# Reading an antibody interface with an Hpt domain-containing protein

The target was an Hpt domain-containing protein from a Gammaproteobacteria bacterium.

Target sequence: MITDTSVVRISADLADLVPRYLNNRQSDLDAARQLLRDGDFYLLAGMAHRIRGSASSYGFVGLDVIAKAIERAAQQRDSADIEHHLQALERFLQNVEVAYV

Starting antibody Fv, with heavy (HC) and light (LC) chains each numbered sequentially: VH: EVKLQESGPSLVKPSQTLSLTCSVTGDSIKSIYWSWIRQFPGNRLEYMGFVSYSGSTEYNPSLKSRISITRDTSKNQYYLDLNSVTTEDTAVYYCANTLGIYWGQGTTVTVSS VL: DIELTQSPATLSVTPGNSVSISCRASQSIIDIFGRSRLFWYQQKSHESPRLLIKYATTLESGIPSRFSGSGSGTDFTLSINSVETEDLAVYFCQQNLSFPATFGGGTKLEIK

All structures were computed rather than measured, so every effect on binding is a prediction.

## The CDR1 loops

The first variant changed K to T at HC position 30 and Y to F at HC position 33. With these mutations, engagement with the target was predicted to be severely impaired. In the starting design, which served as the parent, HC K30 made a backbone hydrogen bond with target S79, while HC Y33 lay against target L36, R37 and E83 and hydrogen-bonded to that glutamate. The variant could not be placed reliably. Losing the tyrosine hydroxyl may have mattered, but neither mutation was tested alone.

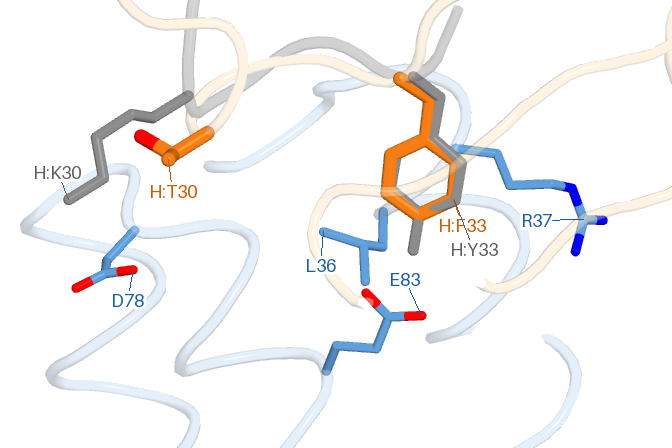
HC Y to F at position 33 and K to T at position 30 near target L36, R37, D78 and E83, with old side chains gray, new ones orange and target residues blue. These views use one predicted model apiece and draw its polar contacts as dashes; some don't hold up in repeat predictions, and the text doesn't count them.

Applied to the parent, F to L at LC position 33 with R to V at LC position 37 strongly disfavored predicted binding. LC F33 had covered the hydrophobic target residues L35 and M47, and LC R37 had rested on target Q34 and formed a salt bridge with target D38. No dependable binding mode remained. Leucine offers less surface and valine has no charge, so either change could have contributed.

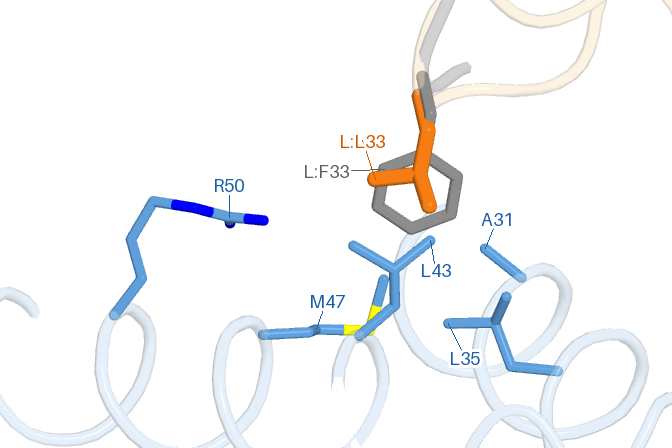
LC F to L at position 33, overlaid on the parent's pose beside target A31, L35, L43, M47 and R50.

## LC CDR2 and CDR3

For the variant with Y to G at LC position 55, predicted affinity decreased sharply. The tyrosine had hydrogen-bonded to target D38, and without it the complex was poorly defined. Glycine removes both ring and hydroxyl and loosens the backbone, which probably undermined the contact with this acidic site.

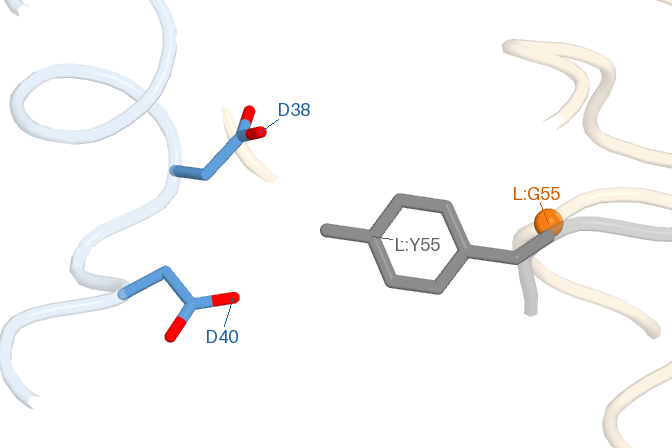
LC Y to G at position 55, with target D38 and D40.

The variant with L to V at LC position 97 was expected to bind far less tightly than the parent. The leucine only grazed target Q34, yet the variant had no trustworthy placement. So slight a contact did not explain the loss, although a β-branched valine might have disturbed the loop.

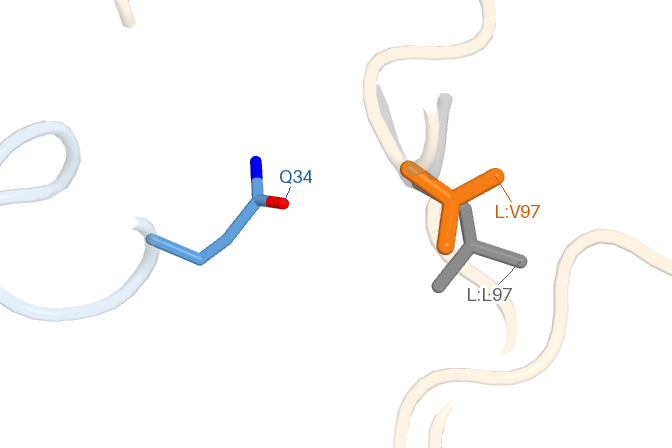
LC L to V at position 97, with target Q34.

## The HC loops and LC CDR1

If the binder took on S to Y at HC position 56, its engagement was likely to be greatly impaired. This CDR2 serine had only brushed target E83, and the variant's orientation was uncertain. A rigid ring may have fitted poorly, but the contacts gave no clear reason.

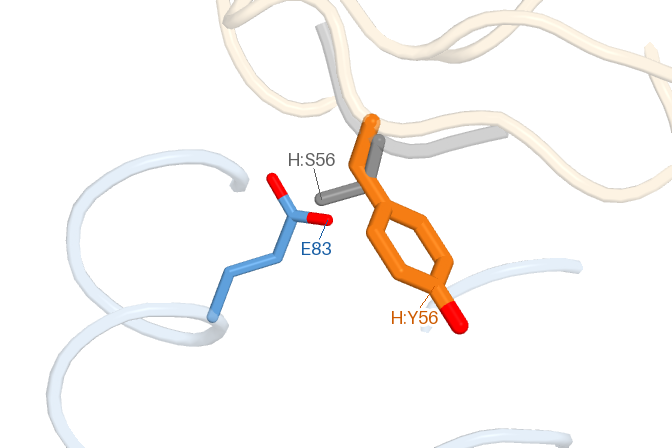
HC S to Y at position 56, overlaid on the parent's pose beside target E83.

Introduced into the parent, still the starting design, Y to L at HC position 33 with F to P at LC position 33 heavily disfavored modelled binding. The HC ring had met target L36, R37 and E83, and the LC ring target L35 and M47. No convincing complex formed without them. Lost aromatic packing, the missing hydroxyl and proline's backbone constraint were all plausible causes.

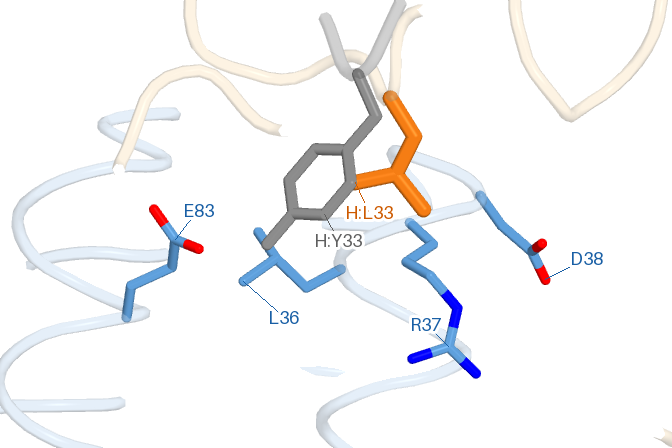
HC Y to L at position 33, overlaid on the parent's pose beside target L36, R37, D38 and E83.

With L to S at HC position 99, predicted affinity increased, and this variant became the parent. The CDR3 serine sat against target D38, as the leucine had. A small polar group may have suited that carboxylate better than a hydrocarbon did. The contacts alone did not explain the gain, since HC S31 left target F41 and HC Y33 lost its hold on target E83.

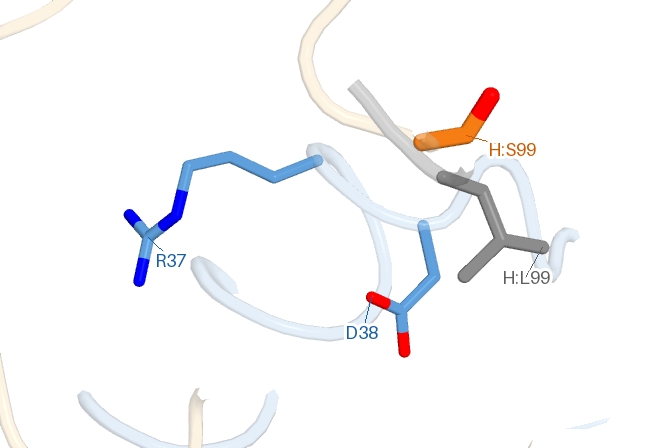
HC L to S at position 99, with target R37 and D38.

The variant combining S to Y at HC position 54 with I to R at LC position 32 was expected to bind more tightly than the parent, and both mutations were carried forward. HC S54 had hydrogen-bonded to target E83. The tyrosine spread across target A80, E83 and H84, and both it and HC Y53 made backbone hydrogen bonds with the glutamate. LC R32 kept the isoleucine's contact with target A31 while adding hydrogen bonds to target S27 and a salt bridge with target D28. Broader packing, charge pairing or both could have produced the gain.

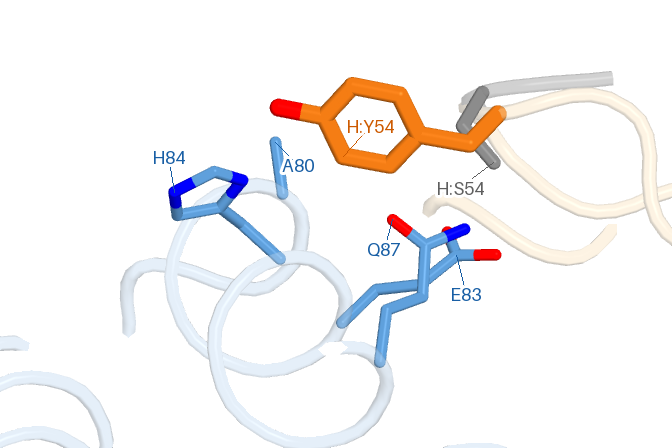
HC S to Y at position 54, with target A80, E83, H84 and Q87.

If the binder took on I to N at HC position 32 and F to Y at LC position 33, its engagement was predicted to be much weaker. HC I32 had nestled against target S79, A80 and E83, whereas asparagine found no stable partner. Nearby hydrogen bonds from HC K30, S52 and Y53 vanished, although HC Y53 gained packing against target E83. LC Y33 retained target L35 and L43 but lost A31 and M47. Both mutations added polarity where nonpolar packing may have been preferred, and their effects could not be separated.

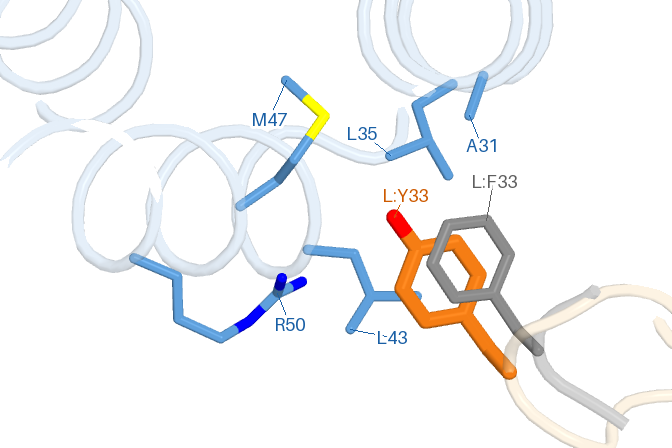
LC F to Y at position 33, with target A31, L35, L43, M47 and R50.

## HC CDR2 around target E83

Applied to the parent, Y to T at HC position 53 was roughly neutral for predicted binding and was not kept. The tyrosine had touched target A80 and made a backbone hydrogen bond with target E83, while threonine made no lasting contact. HC S52 and Y54 also lost their bonds to that glutamate, and LC F33 left target A31. However, HC Y33 regained its bond to target E83, perhaps compensating.

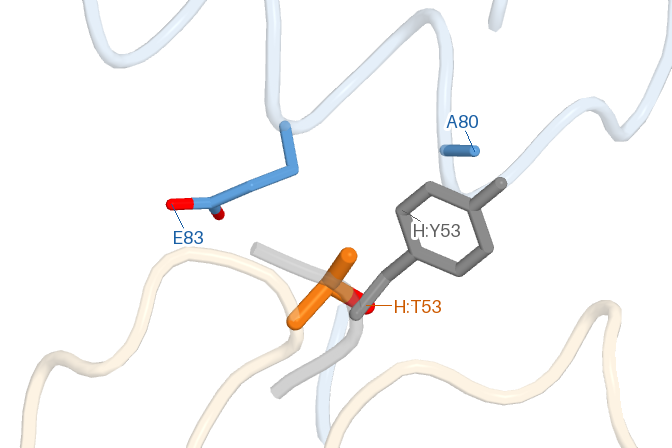
HC Y to T at position 53, with target A80 and E83.

For the variant with S to N at HC position 52 and S to R at HC position 56, computed affinity increased, making it the new parent. HC N52 scarcely reached target E83, to which the serine had hydrogen-bonded. HC R56 lay against target R33 despite their like charges, an arrangement that arginine's flat guanidinium group can permit. HC Y33 gained a hydrogen bond to target E83, HC Y54 traded its backbone bond with that residue for a bond to the backbone of target A80, and HC Y53 lost its contacts. The benefit may have come from this rearrangement, and neither mutation could be credited alone.

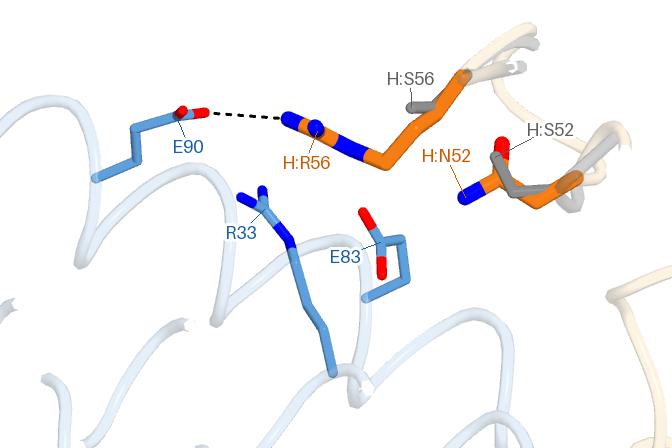
HC S to R at position 56 and S to N at position 52, with target R33, E83 and E90.

## Around target D38

The variant with S to E at HC position 99 was expected to bind about as well as the parent, which was retained. The serine touched target D38 and shared a backbone-to-backbone hydrogen bond with target R37. Glutamate lacked that bond but contacted target D38 and G39. Its tolerance beside an aspartate suggested that polarity mattered more here than small size.

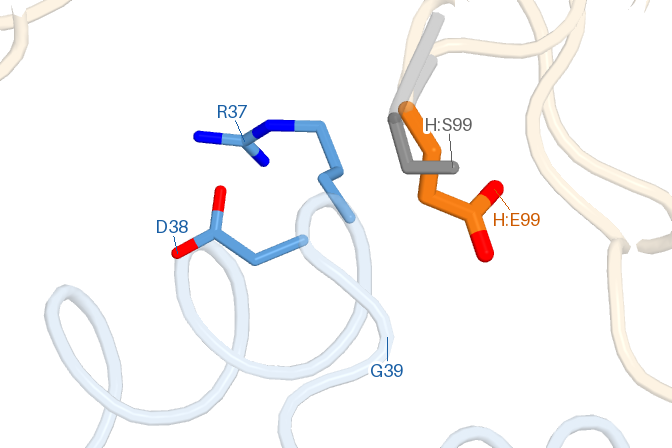
HC S to E at position 99, with target R37, D38 and G39.

If the binder took on R to L at LC position 37, its engagement was likely to be severely impaired. The arginine had lain against target Q34 and paired with target D38, and the leucine variant could not be docked with confidence. This mutation isolated a position earlier changed to valine in a pair. Both results were consistent with a need for a long, positive side chain.

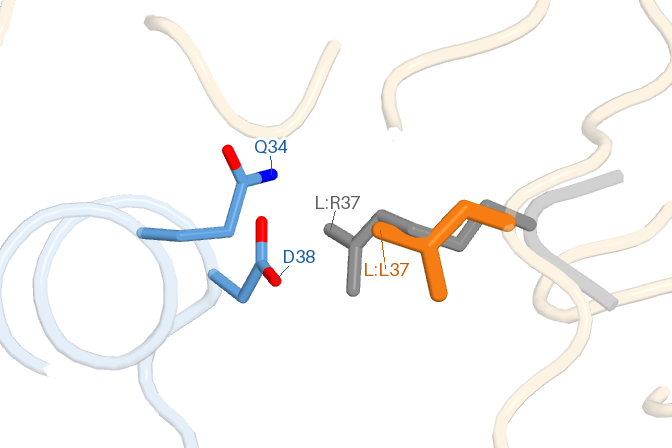
LC R to L at position 37, with target Q34 and D38.

## HC CDR1 and CDR3

Applied to the parent, I to S at HC position 32 disfavored predicted binding. Packing against target S79, A80 and E83 shrank to a glancing touch on S79. The backbone hydrogen bond with target S79 passed from HC K30 to HC S31, and HC N52 settled against target E83. These adjustments apparently could not replace isoleucine's nonpolar bulk, in keeping with the earlier asparagine variant.

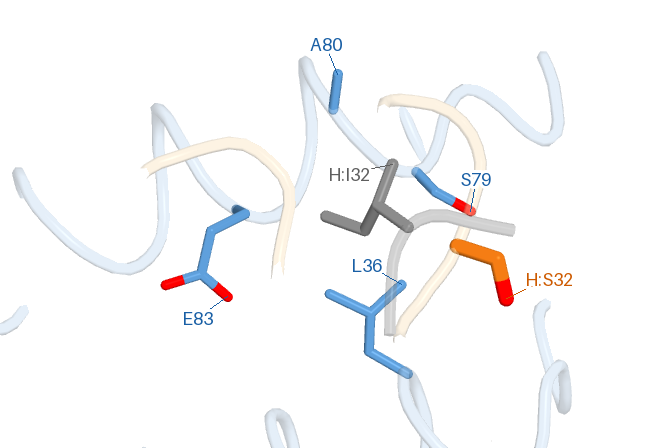
HC I to S at position 32, with target L36, S79, A80 and E83.

The variant with Y to W at HC position 33 and T to S at HC position 98 was expected to bind far less tightly than the parent. Both original residues had pressed against target R37, with HC T98 hydrogen-bonding to its backbone and HC Y33 also touching target L36 and bonding to target E83. The variant yielded no reliable complex. Tryptophan is bulkier and lacks the hydroxyl, while serine lacks threonine's methyl group, so either could have spoiled the fit.

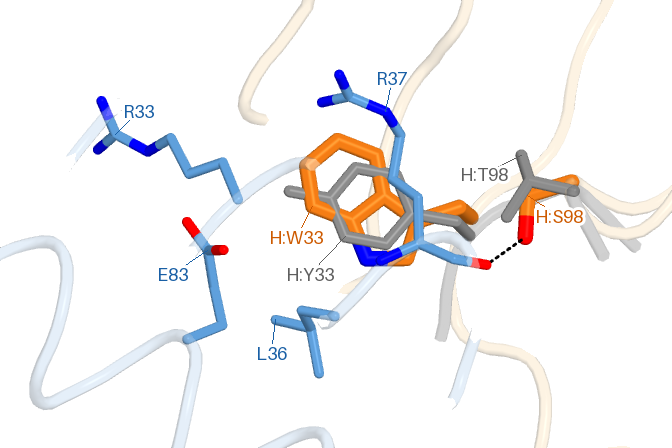
HC Y to W at position 33 and T to S at position 98, with target R33, L36, R37 and E83.

## The whole interface

The best design carried S to N at HC position 52, S to Y at HC position 54, S to R at HC position 56, L to S at HC position 99 and I to R at LC position 32. It was predicted to bind far better than the starting design, with a confidently modelled interface.

Final sequence: VH: EVKLQESGPSLVKPSQTLSLTCSVTGDSIKSIYWSWIRQFPGNRLEYMGFVNYYGRTEYNPSLKSRISITRDTSKNQYYLDLNSVTTEDTAVYYCANTSGIYWGQGTTVTVSS VL: DIELTQSPATLSVTPGNSVSISCRASQSIIDRFGRSRLFWYQQKSHESPRLLIKYATTLESGIPSRFSGSGSGTDFTLSINSVETEDLAVYFCQQNLSFPATFGGGTKLEIK

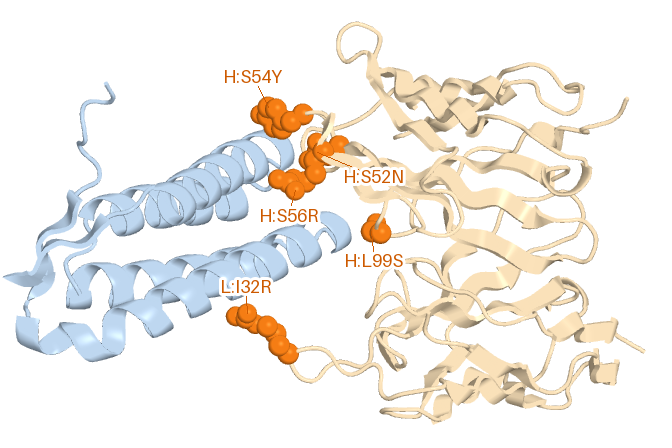
The final complex, with the target pale blue, the binder pale orange and side chains that differ from the start as orange spheres.

On the LC side, the predictions favored positive charges and hydrogen-bond donors facing the target's aspartates: LC R37 and Y55 at target D38, LC R35 at target D38 and D40, and LC R32 at target D28. Alongside them, the nonpolar ring of LC F33 covered target L35, L43 and M47.

On the HC side, they favored hydrophobic HC I32 and aromatic HC Y54 against the target helix bearing A80 and E83, the hydroxyl-bearing HC Y33 and T98 around target R37, and a polar residue at HC position 99. Support was most direct for HC positions 32 and 99 and LC positions 37 and 55, which were mutated singly.

The predictions argued against removing the LC partners of target D38, making HC position 32 polar, or placing tyrosine at HC position 56 or valine at LC position 97. They also favored keeping the original ring at position 33 of each binder chain, although those were only ever replaced alongside another mutation.